Antibody Fv variants against a bacterial DNA-binding protein

Target, a bacterial DNA-binding protein: MSKRSAALDTMPPSVLANLRALGEDLAIARKRRREPLRSWAQRIGVSEPTLIRMEKGDPSVSMGVYATALWMMGRAQVLAEIAAPEHDRGALEDAIRAAKSRSVRKRPPLYQLPSPTNGTSDVDT

Starting Fv: VH: QVQLVQSGAEVKKPGASVKVSCKASGYTFTDYTMHWVRQAPGQGLEWMGYIYFAYGVTKYNEKFRGKATMTSDTSASTAYMELSSLRSDDTAVYYCARDDLDDDYLAYWGQGTTVTVSS VL: DIVMTQSPSTLSASVGDRVTITCKASQDITNNLAWYQQKPGKAPKLLISDASKLQSGVPSRFSGSGSGTEFTLTISSLQPDDFATYFCQQYLHLPSTFGQGTKLEIK

Predicted complex (target, then binder):
């Protein structure tokens, strides 16, 4: 096996859990199609051991392999959307919290200057 | 031929811990996933989780998260499961079992390790 | 979690009988179902995978059928060696889950 990177050693548990969930769902997608590992791996362009590691959520498997597996099930376009600025819920939640604090706490409002959620509207998606 | 040989029976008091071993032979240990299954006296089978030995990838049945810890020593072709904070309802036979490459059905089983927890 | 419900829980039968054990999944699992036989004091033994694929060394009197949510294990002519407890297992979704078991007893 290849050497472990520092990122793998310090990866947050929730990131590992989400990657495990993704791998599990990719395995389900293959199994529902009744595809053996050999044929599926060949079409993705990886070895069977690499495919097994991906289906177990191994973080050392490249993002490209995961992306190609998503393409196999018709979901590759989601990759272009998952980090789009309009989907940044953390920034939206911070703006909502700031607005609520203005009405309930002593803090001065910051409502007006913010650009991040401003954009032409707060409801932009 | 594939063989899974587990450690011997254990008798423990509540609050203790136990580590069960499962030594594999007859195949390339790191190519397959090792599962753990529990069977309480007179009861059915409960899947506890698995370990895949590349980078120690594990998946736990949520029921056993925090109770069980699965590890391995790949140089010794041995899987381990440690149970912590034992209670009387942890009394059971614990099996290791190897899957098939394509699917998680359990083709080969260890002989089982009886863990008895009593005061 | 997918619940696997076996029926009956206990089945009494005589040597030579044809017996059928059923297993129902709470969700569609396609053909991702295995059957196991367990005798007292022994580990389970895999009989059938993929709902109907008989494992090497398992007598041909055993057969499995079904897909989706309903599955059966059939023993066409019961032999003395077949008195045991039988479990189904789904392995499409994690956690993998087993039926509660069917104890097959001599009548």
């Amino acid at each position: 096996m290849s050497k472990r990177s520092a990122a793998l050693d310090t990866m947050p548990p929730s990131v590992l859990a989400n990657l495990r969930a993704l791998g599990e769902d990719l395995a389900i997608a293959r199994k529902r199609r009744r595809e053996p590992l050999r044929s599926w791996a060949q079409r993705i362009g990886v070895s069977e051991p690499t495919l097994i590691r991906m289906e177990k959520g191994d973080p050392s498997v490249s993002m490209g392999v995961y992306a190609t597996a998503l393409w196999m099930m018709g979901r590759a376009q989601v990759l272009a959307e998952i980090a789009a600025p309009e989907h940044d819920r953390g920034a939206l939640e911070d703006a909502i919290r700031a607005a609520k604090s203005r009405s309930v706490r002593k803090r001065p409002p910051l409502y007006q200057l913010p650009s991040p959620t401003n954009g032409t509207s707060d409801v932009d998606t | 031929q594939v063989q899974l040989v587990q450690s011997g029976a254990e008798v423990k008091k509540p609050g203790a811990s136990v580590k069960v071993s499962c030594k594999a032979s007859g195949y390339t240990f790191t190519d397959y996933t090792m599962h753990w299954v529990r069977q309480a006296p007179g009861q059915g089978l409960e899947w506890m989780g698995y370990i895949y030995f590349a980078y120690g990838v594990t998946k736990y049945n949520e029921k056993f998260r925090g109770k069980a810890t699965m590890t391995s020593d790949t140089s010794a072709s041995t899987a381990y499961m440690e149970l912590s904070s034992l209670r009387s309802d942890d009394t059971a036979v614990y099996y290791c079992a190897r899957d098939d490459l394509d699917d998680d059905y359990l083709a080969y089983w260890g002989q089982g390790t009886t863990v008895t927890v009593s005061s | 979690d997918i619940v696997m419900t076996q029926s009956p829980s206990t089945l009494s039968a005589s040597v030579g009988d044809r017996v059928t054990i059923t297993c129902k999944a709470s969700q569609d699992i396609t053909n991702n179902l295995a059957w196991y036989q367990q005798k007292p004091g022994k580990a389970p033994k895999l009989l059938i995978s993929d709902a109907s694929k008989l494992q090497s060394g398992v007598p041909s009197r055993f057969s499995g059928s079904g897909s989706g949510t309903e599955f059966t294990l059939t023993i066409s002519s019961l032999q003395p060696d077949d008195f045991a407890t039988y479990f189904c297992q789904q392995y499409l979704h994690l956690p993998s889950t087993f039926g509660q078991g069917t104890k097959l007893e001599i009548k």

The site is largely helical and rich in basic residues, including Arg20, Lys31, Arg32, Arg34 and Lys56. Alongside them lie acidic Glu24 and Asp58 and hydrophobic Leu16, Ile28, Leu37 and Ile52. All structures and binding effects here come from computation, not experiment.

Binder residues are marked HC (heavy chain) or LC (light chain) and numbered sequentially along each chain; unmarked residues are the target's. Each variant is compared with the parent, the best design so far.

1. Q: In CDR-L3, LC Leu92 rests against Ile28, Lys31 and Arg32. Is LC p.Leu92Gly worth pursuing for binding? A: No, it is predicted to bind far worse, and the parent stays. No reliable pose emerges. Glycine probably gives up nonpolar packing and makes the loop more flexible.

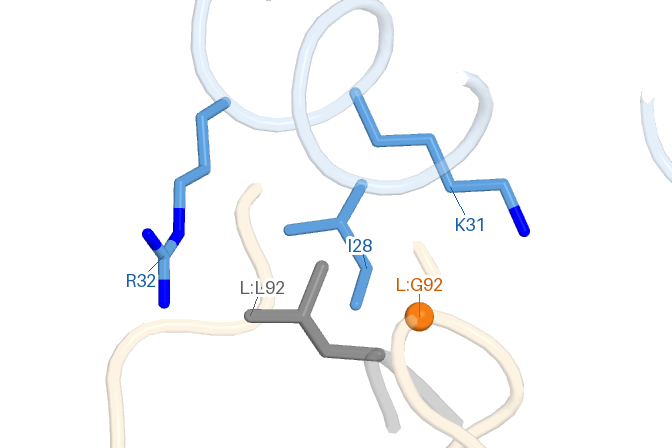
LC p.Leu92Gly beside Ile28, Lys31 and Arg32, with the old side chain gray, the new residue orange and target residues blue. The close-ups each come from a single predicted structure, whose polar contacts are dashed; the text counts only contacts that most of the models share.

2. Q: LC Tyr91, in CDR-L3, only grazes Lys31. Evaluate LC p.Tyr91Trp: better binder, worse binder, or equivalent? A: About equivalent in the prediction, so the parent stays. The tryptophan's backbone hydrogen-bonds to Lys31, and HC Tyr55 reaches Leu8. HC Asp102 gains a salt bridge with Arg38, but nears like-charged Glu48 and loses hydrogen bonds to Arg30 and Leu37. Gains and losses may cancel.

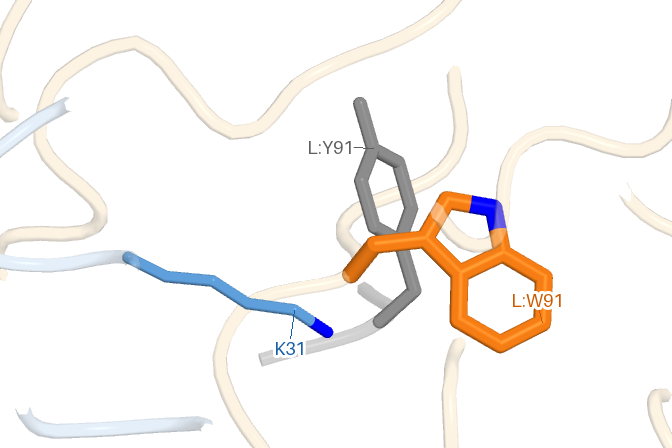
LC p.Tyr91Trp beside Lys31.

3. Q: HC Asp31 (CDR-H1) has no steady contact, while HC Asp102 (CDR-H3) hydrogen-bonds to Arg30 and Leu37 and packs against the latter. What does HC p.Asp31Leu + HC p.Asp102Arg do to binding? A: It greatly impairs predicted binding and is dropped. The complex cannot be modelled with confidence. Arginine may be unable to replace aspartate's bond to the Leu37 backbone, though either substitution could be responsible.

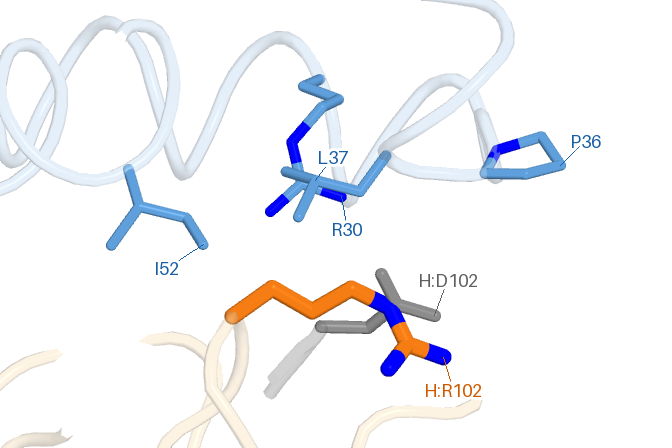
HC p.Asp102Arg beside Arg30, Pro36, Leu37 and Ile52.

4. Q: LC Leu94, in CDR-L3, lies against Glu24. Does LC p.Leu94Phe compromise binding relative to the parent? A: Yes, computed binding is worse, and the parent stays. With no dependable pose the cause is unclear; the ring may fit poorly in this parent's surroundings.

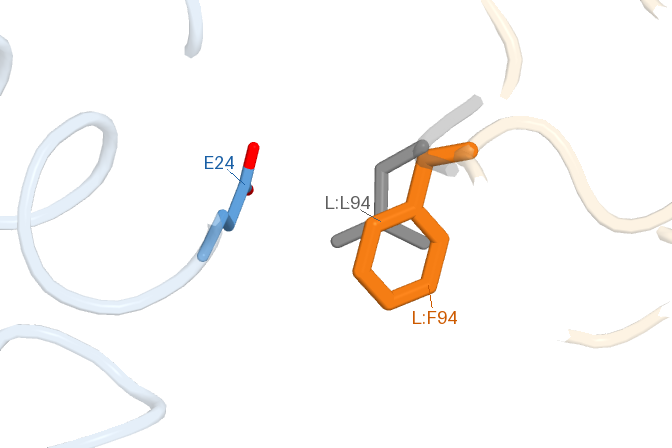
LC p.Leu94Phe beside Glu24.

5. Q: HC Ala54 (CDR-H2) touches Arg53, and LC Leu94 touches Glu24. Would HC p.Ala54Gly + LC p.Leu94Phe tighten or loosen the grip on the target? A: Loosen it, by prediction, so the pair is set aside. Its contacts are uncertain. Phenylalanine alone also fares worse in this parent, and glycine appears to offer no rescue.

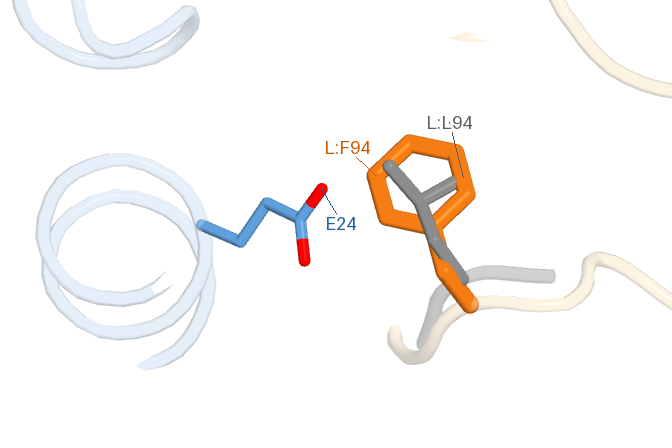
LC p.Leu94Phe, one of the two substitutions, beside Glu24.

6. Q: In CDR-L1, the backbone of LC Asp28 hydrogen-bonds to Arg32. Is LC p.Asp28Tyr worth pursuing? A: No, it is expected to bind worse and is not kept. No trustworthy pose results, but losing a negative charge near Arg32 and Arg34 plausibly weakens attraction.

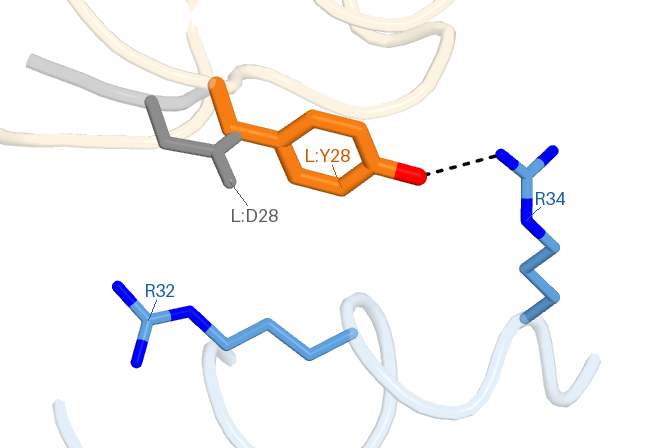
LC p.Asp28Tyr beside Arg32 and Arg34.

7. Q: LC Asn31 (CDR-L1) contacts Arg34, and LC Leu92 contacts Ile28, Lys31 and Arg32. Evaluate LC p.Asn31Ser + LC p.Leu92Phe: better, worse, or equivalent? A: A worse binder as modelled, so the parent stays. Its placement is unresolved. Serine may fall short of Arg34, or the rigid ring may fit less well than leucine; the effects cannot be separated.

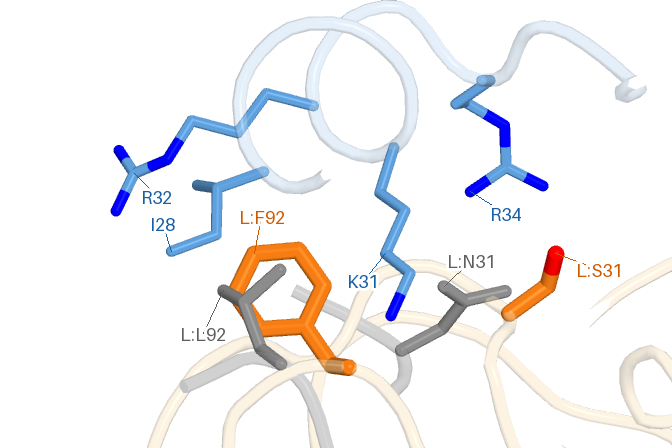
LC p.Asn31Ser + LC p.Leu92Phe beside Ile28, Lys31, Arg32 and Arg34.

8. Q: HC Tyr50, in CDR-H2, leans on Lys56. What does HC p.Tyr50Ile do to binding? A: It severely impairs predicted binding and is discarded. New contacts cannot be assigned. Isoleucine lacks tyrosine's reach, flat ring and hydroxyl, any of which may matter on this charged surface.

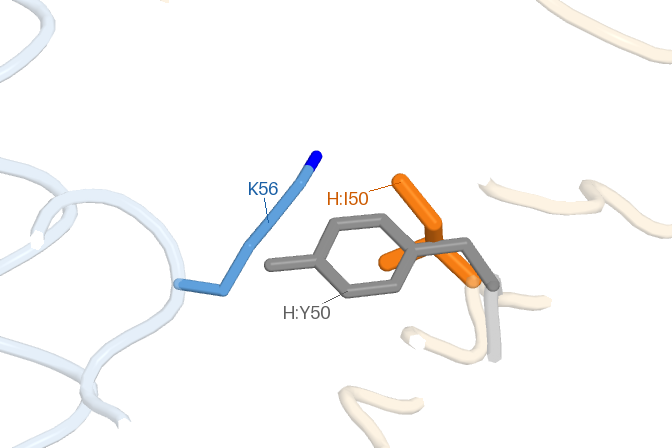
HC p.Tyr50Ile beside Lys56, with the variant laid onto the parent's pose.

9. Q: LC Asn32 (CDR-L1) scarcely reaches Lys31, and LC His93 (CDR-L3) sits against Ile28. Does LC p.Asn32Gln + LC p.His93Ile compromise binding? A: No, it is a predicted improvement and becomes the parent. LC Gln32 hydrogen-bonds to Lys31 and packs along it, while LC Ile93 only brushes Ile28 and Arg32. The pose shifts: HC Tyr50 leaves Lys56 to pack against Arg20, both it and HC Thr33 hydrogen-bond to that arginine, and HC Asp102 loses its hydrogen bonds to Arg30 and Leu37. Glutamine's extra reach may help, but neither substitution is tested alone.

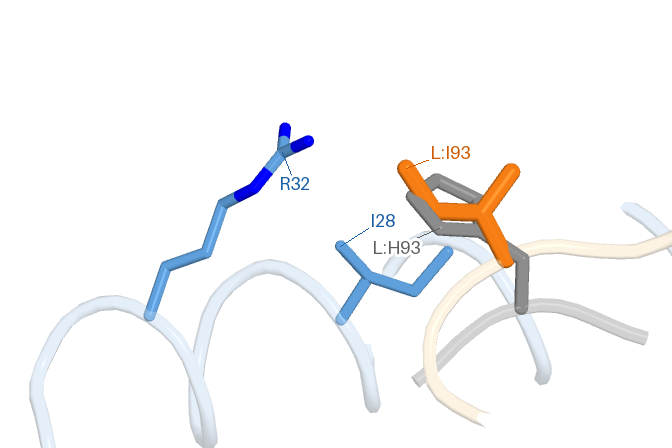
LC p.His93Ile beside Ile28 and Arg32.

10. Q: HC Asp102 now contacts Leu37 and hydrogen-bonds through its backbone to Lys31. Would HC p.Asp102Trp tighten or loosen the grip? A: Loosen it greatly, in the prediction, so the parent stays. No convincing pose is found. The indole may be too bulky here, and it removes a charge suited to a basic site.

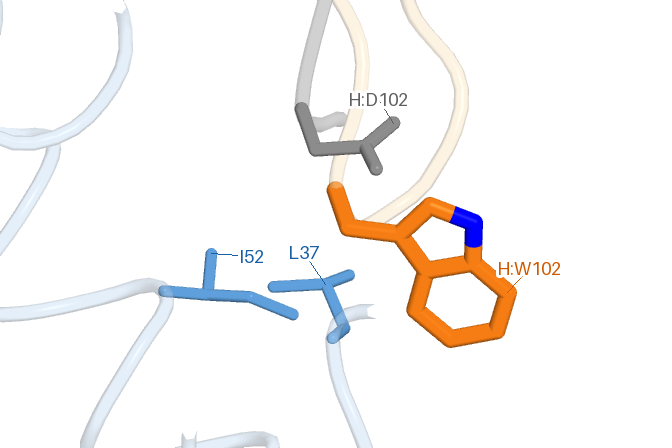
HC p.Asp102Trp beside Leu37 and Ile52.

11. Q: LC Thr30, in CDR-L1, nestles against Arg32 and Arg34. Is LC p.Thr30Asp worth pursuing? A: No, its computed binding is far worse, and it is dropped. There is no reliable structure to explain why an acid fares badly beside two arginines. Threonine's branched shape may matter more than charge pairing.

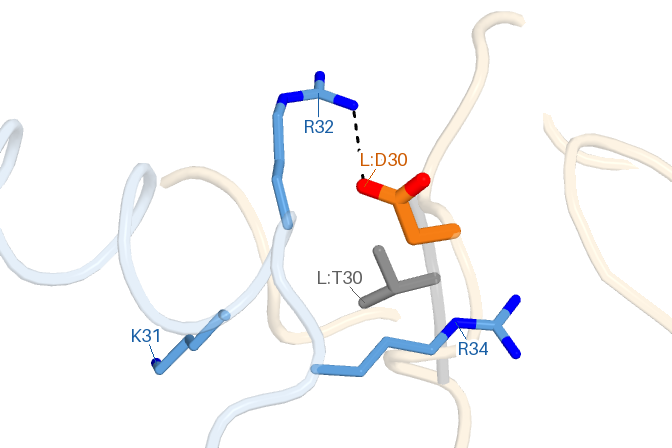
LC p.Thr30Asp beside Lys31, Arg32 and Arg34.

12. Q: HC Thr33 (CDR-H1) hydrogen-bonds to Arg20, and LC Thr30 contacts Arg32 and Arg34. Evaluate HC p.Thr33Asp + LC p.Thr30Phe: better, worse, or equivalent? A: A far worse binder by prediction, so the parent stays. The pose is uncertain. Aspartate may be costly to strip of water, or phenylalanine may crowd the arginines; neither can be singled out.

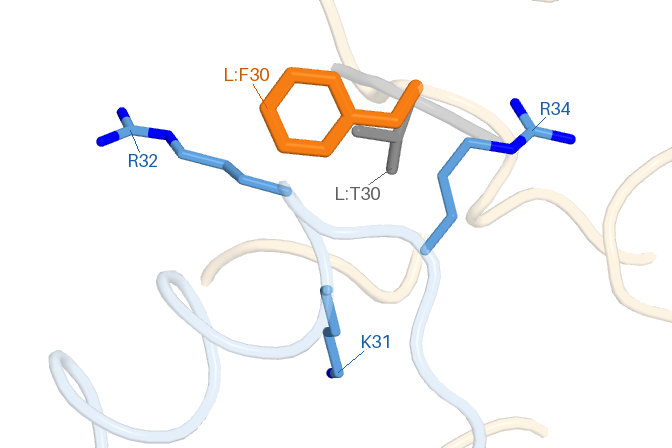
LC p.Thr30Phe beside Lys31, Arg32 and Arg34.

13. Q: In the current parent, LC Leu94 only skims Glu24. What does LC p.Leu94Phe do to binding here? A: It enhances predicted binding and is carried forward. The ring packs against Glu24, HC Asp102 gains contact with Ile52, and HC Asp104 is no longer close to like-charged Glu24. The same substitution hurts in variant 4, so the shift in variant 9 probably leaves room for a larger side chain.

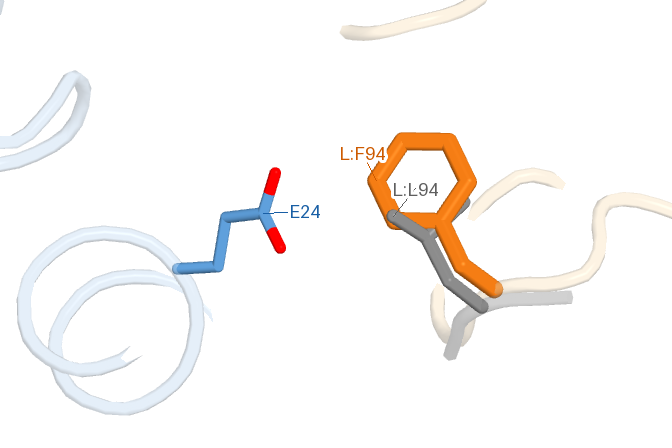
LC p.Leu94Phe beside Glu24.

14. Q: HC Phe53, in CDR-H2, makes no lasting target contact. Does HC p.Phe53Pro compromise binding? A: No, modelled binding improves, and this becomes the parent. Proline has no steady contact either, but nearby HC Val57 now touches Ala17. The benefit is probably indirect, with proline restraining the loop in a useful shape.

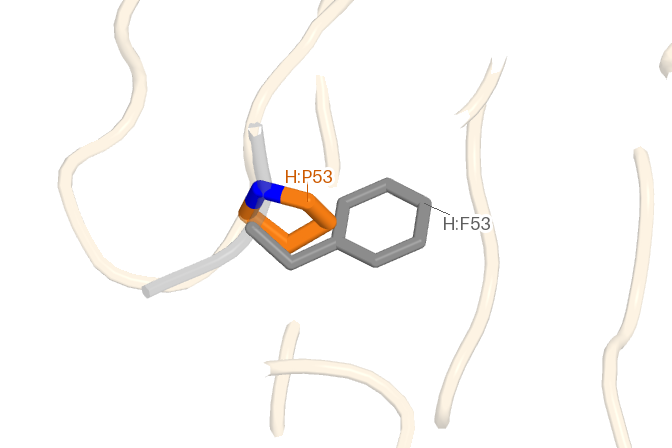
HC p.Phe53Pro, with no target residue close enough to draw.

15. Q: HC Asp102 lies against Leu37 and Ile52, and LC Leu92 against Lys31. Would HC p.Asp102Phe + LC p.Leu92Trp tighten or loosen the grip? A: Loosen it sharply, as computed, so the parent stays. The variant has no well-defined pose. Either ring could cause crowding, consistent with the aromatic replacements in variants 7 and 10.

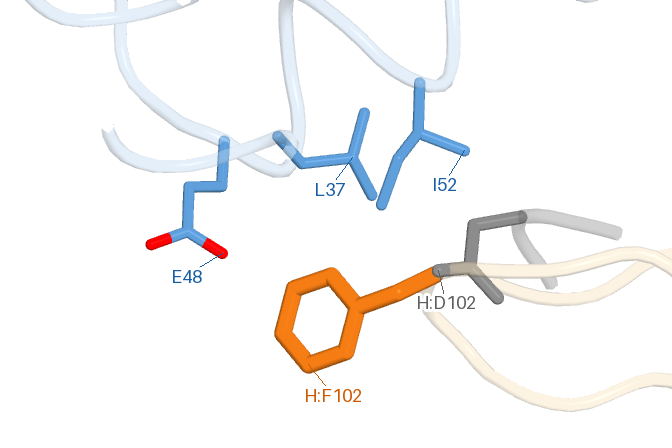
HC p.Asp102Phe beside Leu37, Glu48 and Ile52.

16. Q: HC Tyr55, in CDR-H2, packs against Leu16, Asp58 and Pro59 and hydrogen-bonds to Asp58. Is HC p.Tyr55Ile worth pursuing? A: No, it is predicted to bind worse and is not kept. Isoleucine retains only the packing against Asp58. The pose shifts, and HC Thr33 and HC Tyr50 lose Arg20. New contacts, including a salt bridge from HC Asp104 to Lys31, apparently cannot make up for the ring and hydroxyl.

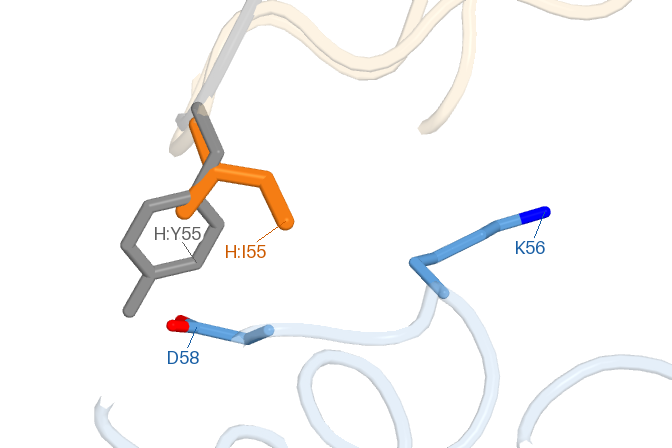
HC p.Tyr55Ile beside Lys56 and Asp58, with the parent laid onto the new pose.

17. Q: LC Gln32 hydrogen-bonds to Lys31 and packs along it, while LC Ile93 lightly touches Ile28 and Arg32. Evaluate LC p.Gln32Asn + LC p.Ile93Ser: better, worse, or equivalent? A: A worse binder in the prediction, so the parent stays. Asparagine hardly reaches Lys31, and serine just grazes Ile28. LC Leu92 gains Arg32, but HC Val57 loses Ala17, HC Leu101 its backbone bond to Lys56, and LC Asp28 its salt bridge with Arg34. The longer amide again seems useful, though the paired substitution may contribute.

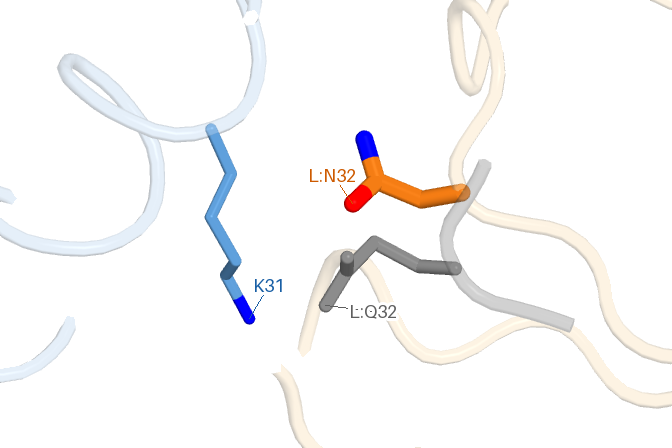
LC p.Gln32Asn beside Lys31.

The best design is variant 14, carrying HC p.Phe53Pro + LC p.Asn32Gln + LC p.His93Ile + LC p.Leu94Phe. It is predicted to bind far better than the start, with moderate confidence in the modelled interface.

Final Fv: VH: QVQLVQSGAEVKKPGASVKVSCKASGYTFTDYTMHWVRQAPGQGLEWMGYIYPAYGVTKYNEKFRGKATMTSDTSASTAYMELSSLRSDDTAVYYCARDDLDDDYLAYWGQGTTVTVSS VL: DIVMTQSPSTLSASVGDRVTITCKASQDITNQLAWYQQKPGKAPKLLISDASKLQSGVPSRFSGSGSGTEFTLTISSLQPDDFATYFCQQYLIFPSTFGQGTKLEIK

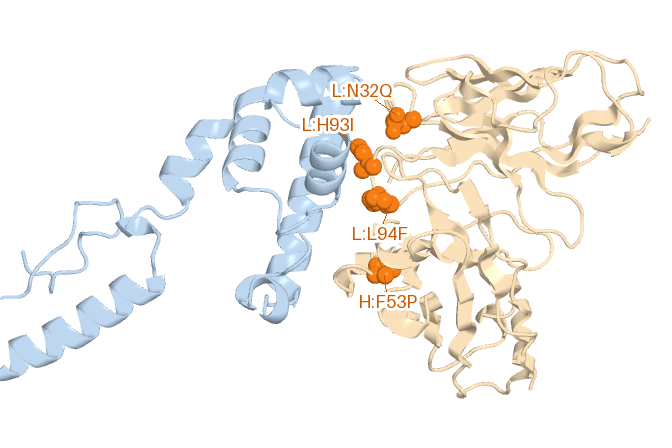
The whole final complex, with the target pale blue, the binder pale orange and side chains that differ from the start as orange spheres.

For this target, the predictions favor tyrosine at HC 50, hydrogen-bonding to Arg20 and Glu24, and at HC 55, covering Leu16, Asp58 and Pro59. HC Thr33, HC Tyr52 and HC Val57 also engage Arg20, HC Lys59 pairs with Glu24, and HC Pro53 seems to support the loop. Lys31 is best met by a long amide at LC 32 (tested with LC Ile93), leucine at LC 92 and an acid at HC 103. Arg34 takes an acid at LC 28 and compact threonine at LC 30. Phenylalanine at LC 94 is favored against Glu24 only once LC Gln32 and LC Ile93 are present.

The predictions disfavor isoleucine in place of HC Tyr50 or HC Tyr55, bulky residues at HC 102, glycine or aromatics at LC 92, and aspartate or phenylalanine at LC 30, though some of this evidence comes only from paired substitutions. Even on this basic site, they argue against trading a well-fitting side chain for negative charge alone.